An aspartate sits on a loop of our target, a VapC family toxin from a type II toxin-antitoxin system in Terriglobia, and residues from all three CDR loops of a nanobody gather around it.

The target sequence: MLSGYLLDTHVVLTSVHQSVKLPSAIRAAIERGPNVISVISYWEVMIKSMKGKLDVGDPRIWWPETLLSLSATPLPILPSQVERLHNLPRIHADPFDRLLIAQAIAEKLTLLTWDSEILKYAPDRFSVVH

The starting nanobody: QVQLVESGGGLVQAGDSLTLSCAASGRTSDDYYMGWFRQHPGKEREFVASIRWSGGLKYYADSVKGRFTISRDDVKNMVYLQMNSLKPEDTAVYYCAAAGYPGYVDEPESYNYWGQGTQVTVSS

A model of the two together, with the target as the first chain:
């Protein structure tokens, strides 16, 4: 049973800040909902903002406003999700992406992404819209 | 409506220094960041450096860290790229760019305003 969409970090940023650039399938999914945004994405945004690689203004303000804007539920990181990494093939090295995939599997969520590296894990492992 | 005009390019010798300037007109306090990109012949544009308007946080490509410095002058609406210890591989057309949205500073897709470019040629 598929009951919600997990947005990868780039989808989150595009949805809030440059929504006209969303692929139509992803836009339709976000409009239908329900939408879920992982604390993993908040962590990624925080780290990259502190390094100057990403500018969202103050990430502590950005996070709750983003949840509200997308009518999204925050998804915490749980040990049961982390455990799924053990069986995930090592297709690429990005730890944020790999844990998002693990969360999507563990929580039975459909991942929204257009990242070609993430797409290499589908379709046999989890539901994805791109 | 942001308009960007680069200047300061030219022909220099390896080891020399050069300062590029970018005049930004139409900028507001809501603008997010500005950056420099460069394009080698036959290649895609690559990131060089960025500066956030809020707080002035800077970010550099690994290939230029320690040699290049980005800075700004808010009174003159100018952004500068000081290039020291220039190498022949720094030869490229340099573009100033600006973003009116949040985003990744090292991705060209994040930038919605671009200058026309200025040629930098570093001879051996």
């Amino acid at each position: 049973m598929l009951s919600g969409y997990l947005l990868d970090t780039h989808v989150v940023l595009t949805s809030v800040h440059q929504s006209v650039k969303l692929p139509s399938a992803i836009r339709a999914a976000i409009e239908r909902g329900p939408n879920v945004i992982s604390v993993i994405s908040y962590w990624e945004v925080m780290i990259k903002s502190m390094k100057g690689k990403l500018d969202v203004g103050d990430p502590r303000i950005w996070w709750p406003e983003t949840l509200l804007s997308l009518s999204a539920t925050p998804l915490p990181i749980l040990p049961s999700q982390v455990e799924r990494l053990h069986n995930l093939p090592r297709i690429h090295a990005d730890p944020f992406d790999r844990l998002l995939i693990a969360q999507a599997i563990a929580e039975k969520l459909t991942l929204l992404t257009w990242d070609s590296e993430i797409l290499k894990y589908a379709p046999d492992r989890f539901s994805v819209v791109h | 409506q942001v308009q960007l005009v680069e200047s300061g390019g030219g022909l220099v010798q390896a080891g020399d220094s050069l300062t590029l300037s970018c005049a930004a007109s139409g900028r507001t306090s809501d603008d997010y960041y500005m950056g420099w990109f460069r394009q080698h012949p036959g290649k895609e544009r690559e990131f060089v450096a960025s500066i956030r308007w809020s707080g002035g946080l800077k970010y550099y490509a690994d290939s230029v860290k320690g040699r290049f410095t980005i800075s700004r002058d808010d009174v003159k609406n100018m952004v500068y790229l000081q290039m020291n210890s220039l190498k022949p591989e720094d030869t490229a057309v340099y573009y100033c760019a600006a973003a009116g949205y949040p985003g990744y500073v090292d991705e060209p897709e994040s930038y919605n305003y671009w200058g026309q470019g200025t040629q930098v040629t570093v001879s051996s």

Numbering runs sequentially along each chain, with no antibody scheme. The aspartate is the target's D55, in a loop stretch from G52 to G57, and the site also takes in helix residues such as L13, H17 and K48. Every structure and binding outcome here is a computed prediction rather than a measurement. Each step adds mutations to the best design so far, which we call the reference.

We begin in CDR3 with G103D+Y104N+E107L. The binder's G103 makes a backbone hydrogen bond with the target's D55. Y104 rests against the target's H10, L13, K48, K53 and L54 and hydrogen bonds to E44, while E107 bonds to the target's H10. If this variant were made, would it lose grip?

Yes, its grip is predicted to loosen, and no reliable bound arrangement emerges. Losing a well-surrounded aromatic ring is a plausible cause, though the mutations cannot be judged separately.

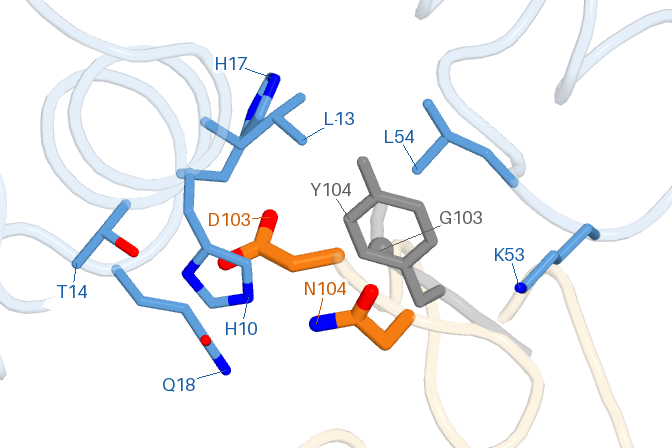
Y104N and G103D overlaid on the earlier pose, with old side chains gray, new ones orange, and target residues including L13, K53 and L54 blue. In every panel, a dashed line is a polar contact in that particular model; a bond that most other predictions lack is treated as absent in the text.

The binder's P102 lies against the target's H17 and V56. Could P102Y cost the binder some of its grip?

Yes, the modelled grip loosens. The variant's placement is uncertain, but a bulky, rigid ring may fit poorly where the compact proline sat.

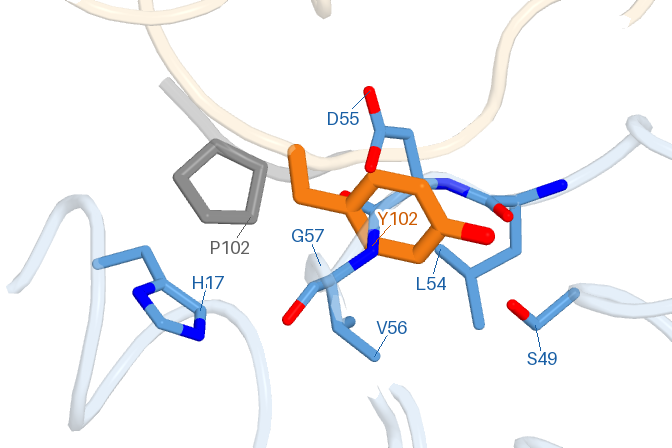
P102Y overlaid on the earlier pose, near the target's H17, D55 and V56.

Next comes Y59R+G103E+D106T. The binder's Y59 covers the target's G52 and K53, G103 pairs with the backbone of the target's D55, and D106 forms a salt bridge with the target's K53. How is the thermodynamic favourability of binding affected?

It is predicted to go down, with no dependable structure to inspect. Removing an acid and adding a positive charge near a lysine could hurt, as could crowding the glycine's position.

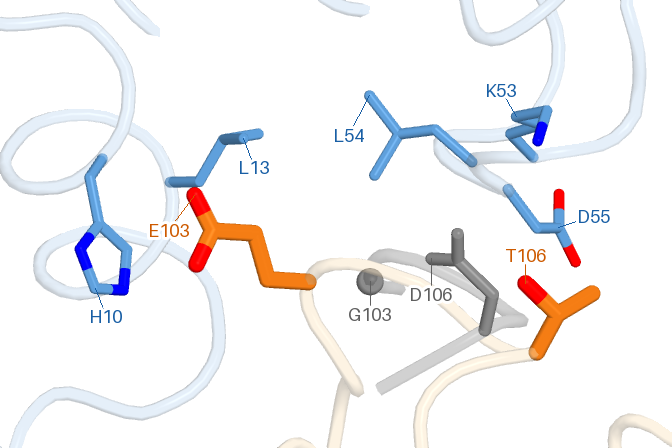
G103E and D106T with the target's K53, L54 and D55.

The binder's L57 touches the target's G52, Y101 its Q18, and P102 its H17 and V56. What is the net effect of L57Y+Y101G+P102N?

A net loss in computed binding, and the new contacts are unclear. Adding a glycine while removing a proline may leave CDR3 too flexible, although L57Y could contribute.

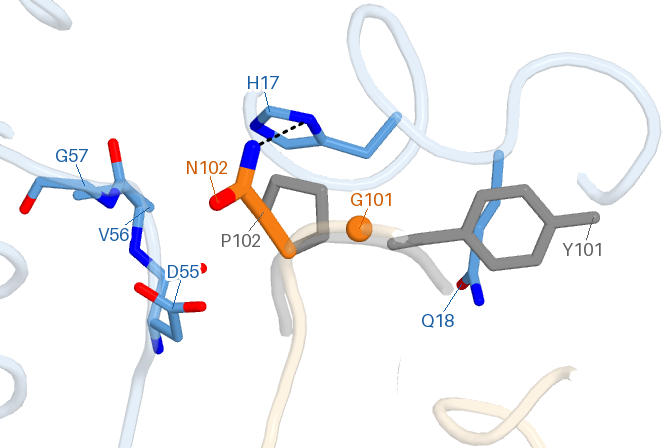
P102N and Y101G beside the target's H17, Q18 and V56.

G103P+Y104K+D106R changes the binder residues that bond to the target's D55, nestle among its L13, K48 and L54, and pair with its K53. Which better describes this variant, a stronger binder than the reference or a weaker one?

A weaker one, by prediction, with no convincing fit. Proline has no backbone NH to donate, and the added positive charges would face target lysines. Either could matter.

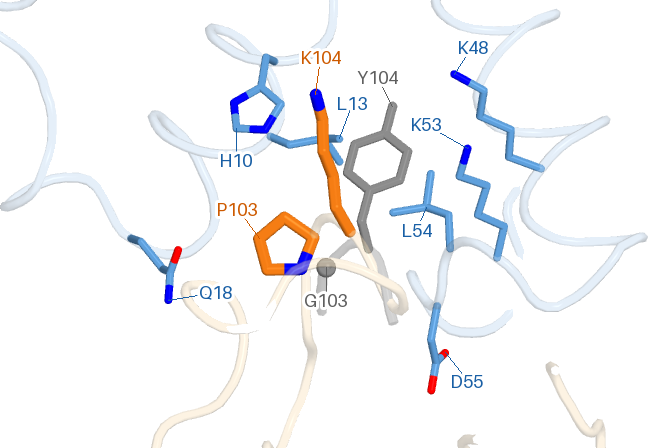
Y104K and G103P overlaid on the earlier pose, among the target's K48, K53 and D55.

In CDR2, the binder's K58 only grazes the target's K51. Would K58T make a stronger or a weaker candidate?

Stronger, the prediction suggests, and K58T joins the reference. Threonine makes equally little contact with K51, so contacts do not explain the gain. Relief of repulsion between the lysines is one possibility.

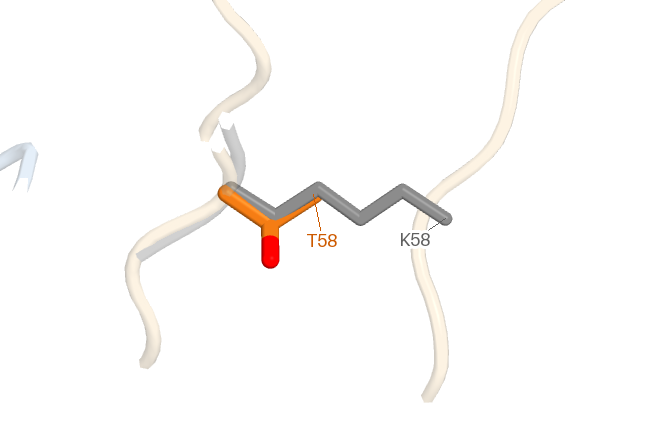
K58T, with no target residue near enough to show.

We return to the binder's P102, beside the target's H17 and V56. If the P102R variant were made, would it lose grip?

No, its grip is expected to tighten, and P102R is carried forward. Arginine keeps those neighbours and adds packing and a salt bridge with the target's D55. The binder's R52 also gains a hydrogen bond to the backbone of the target's L54. Unlike tyrosine, arginine offers a flexible stem with a positive tip, which probably lets it fit the space and reach the acid.

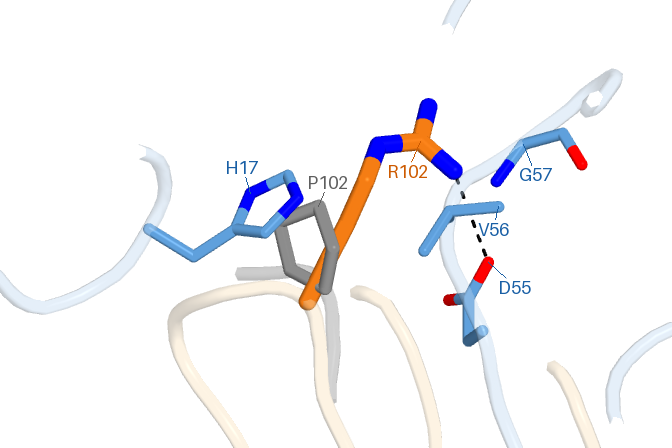
P102R with the target's H17, D55 and V56.

Y32E+R102S+V105S replaces that arginine along with the binder's Y32, which skims the target's D55, and V105, which leans on the target's K53 and bonds to its backbone. Could this cost some grip?

Yes, the predicted grip loosens greatly, and no clear binding mode remains. Serine cannot keep the salt bridge, and a glutamate near D55 may be repelled, but each mutation's share is unknown.

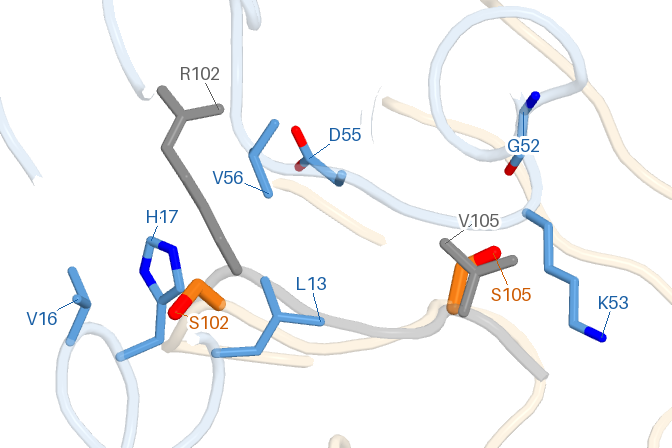
R102S and V105S overlaid on the earlier pose, near the target's H17, K53 and D55.

In the reference, the binder's Y101 lies against the target's Q18 and hydrogen bonds to it. How does Y101S affect the favourability of binding?

It is about unchanged in the prediction, so the reference keeps tyrosine. Serine gives up the packing but still bonds to Q18, which suggests that the ring is dispensable.

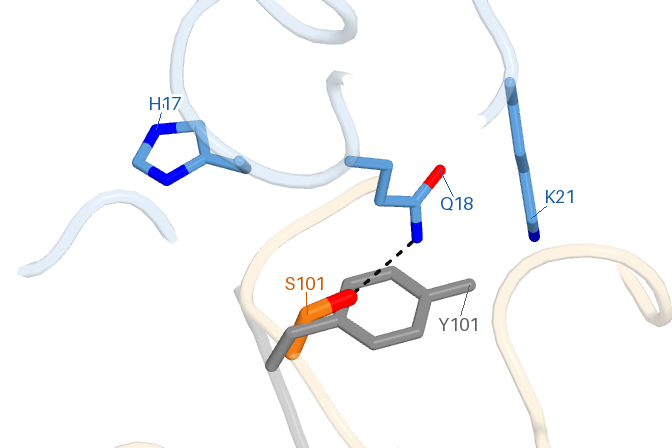
Y101S with the target's H17, Q18 and K21.

Y59F+Y101N+D106N alters the binder's ring over the target's G52 and K53, its contact with Q18, and its salt bridge to K53. What is the net effect on binding?

A large predicted loss, without a trustworthy complex. Since position 101 tolerates serine, suspicion falls more on the lost charge at 106 or the lost hydroxyl at 59, though asparagine at 101 is not cleared.

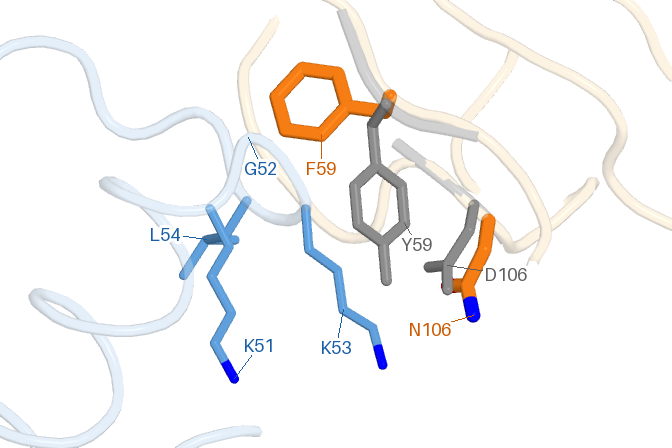
Y59F and D106N overlaid on the earlier pose, along the target's K51 to L54.

The binder's R102 contacts the target's H17 and V56 and pairs with D55. Is the R102Y variant a stronger binder than the reference, or a weaker one?

A much weaker one, as modelled, and its position on the target is unresolved. Tyrosine cannot form the salt bridge. It also fared worse than uncharged proline, so its shape is probably a problem too.

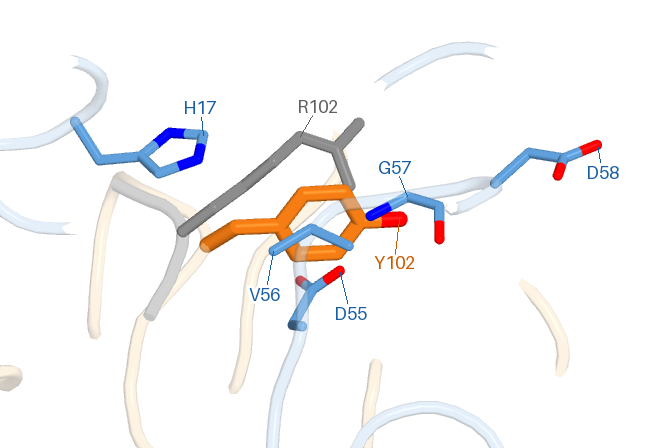
R102Y overlaid on the earlier pose, beside the target's H17, D55 and V56.

The binder's Y32 and T58 lightly brush the target's D55 and K51 respectively, while Y59 sits on the target's G52 and K53. Would Y32E+T58I+Y59F be a stronger or a weaker candidate?

Far weaker, according to the prediction, with no reliable contacts to read. Y32E and Y59F each appeared in an earlier large loss, so an acid near D55 and the missing hydroxyl are both suspects. Neither has been isolated.

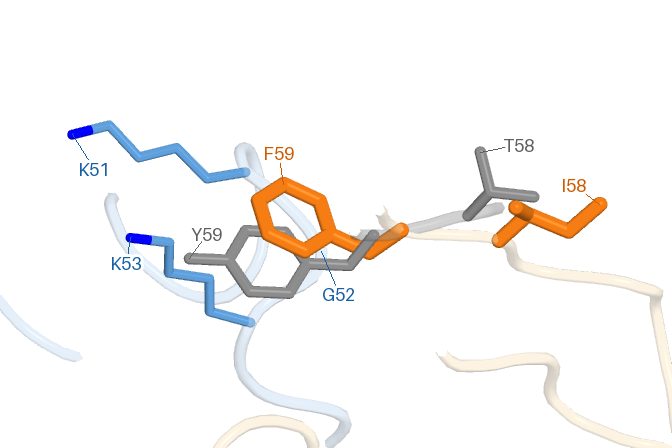
Y59F and T58I with the target's K51, G52 and K53.

Y32F removes just the hydroxyl from the binder's Y32, on the fringe of the target's D55. Would this variant lose grip?

No, its computed grip stays about the same, and the reference is unchanged. Phenylalanine makes the same glancing contact, so this hydroxyl seems to add little.

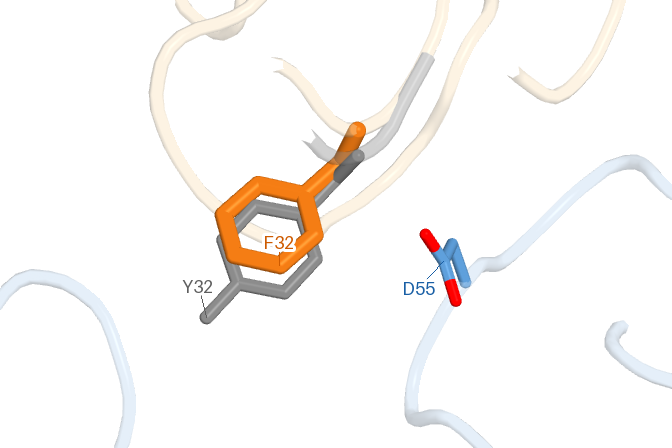
Y32F next to the target's D55.

The binder's A99 and G100 have no lasting contact with the target, whereas V105 meets the target's K53 through packing and a backbone hydrogen bond. Could A99G+G100T+V105T cost some grip?

No, the predicted grip tightens, and all three mutations enter the reference. T105 keeps valine's contacts and adds hydrogen bonds to the backbone of the target's G52 and K53, while the binder's L57 now reaches the target's K51. Threonine is shaped like valine but carries a hydroxyl, a natural match for exposed backbone. That may explain the gain, though the mutations at 99 and 100 could also help by reshaping CDR3.

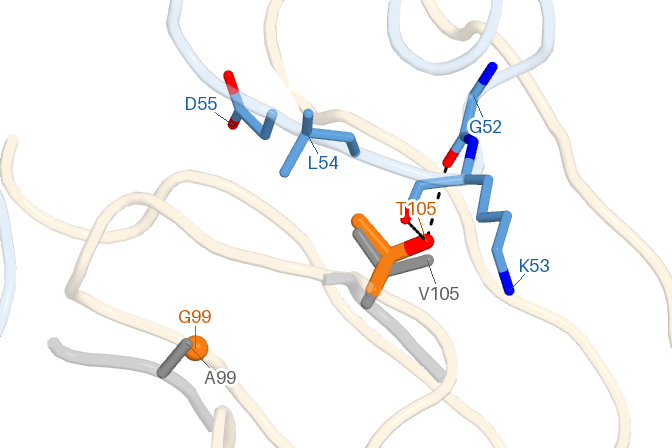
V105T and A99G with the target's G52 to D55.

D30S+D31I+S110D changes binder residues in CDR1 and CDR3 that make no consistent contact with the target. How is the favourability of binding affected?

It is predicted to go up, and this variant becomes the reference. The binder's D110 merely brushes the target's Q18, so the contacts leave the gain unexplained. A shift in charge distribution or loop shape may be responsible.

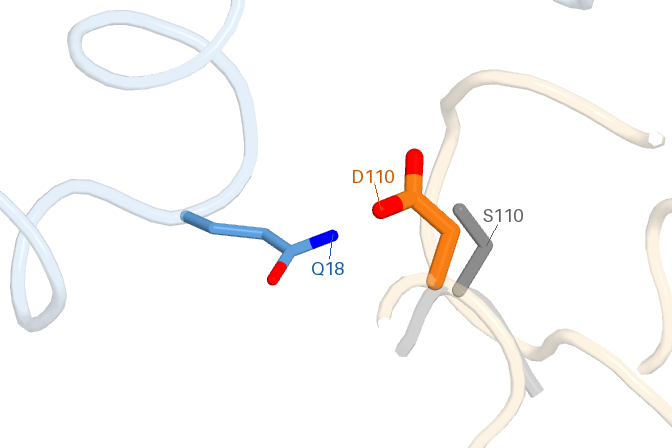
S110D near the target's Q18.

The best design overall carries D30S+D31I+K58T+A99G+G100T+P102R+V105T+S110D. It is predicted to bind far better than the starting nanobody, with a confidently modelled interface.

Its sequence: QVQLVESGGGLVQAGDSLTLSCAASGRTSSIYYMGWFRQHPGKEREFVASIRWSGGLTYYADSVKGRFTISRDDVKNMVYLQMNSLKPEDTAVYYCAAGTYRGYTDEPEDYNYWGQGTQVTVSS

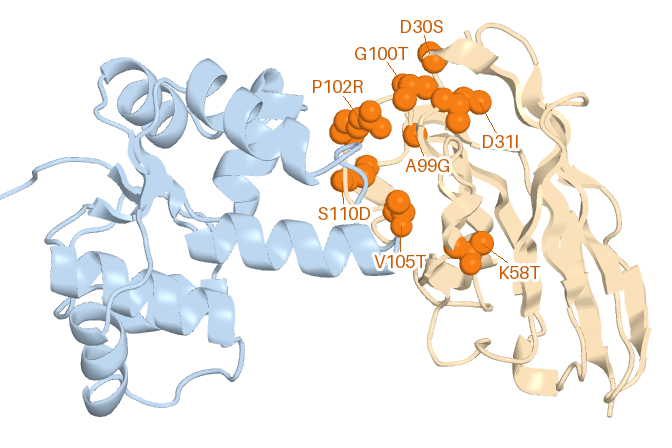
The final complex, with the target pale blue, the binder pale orange, and side chains that differ from the start as orange spheres.

So what does this target want? The predictions favour a binder that follows the backbone of the target's loop and complements its charges. The target's D55 is met by the binder's arginines at 52 and 102, with Y33 alongside and G103 bonding backbone to backbone. The target's K53 is met by an acid at binder position 106, tyrosine at 59, and threonine at 105 with its extra hydrogen bonds. The binder's L57 rests on the target's K51 and G52, and its aromatic Y104 spans the loop and the helix residues L13 and K48. There is more freedom at binder position 101, which accepts serine, and at 32, which accepts phenylalanine.

The clearest thing the predictions disfavour is tyrosine at binder position 102, and they prefer threonine to lysine at 58. More tentatively, because these mutations only came in groups, they argue against replacing the binder's G103 or Y104, removing the charge of D106, dropping the hydroxyl of Y59, or placing an acid at 32.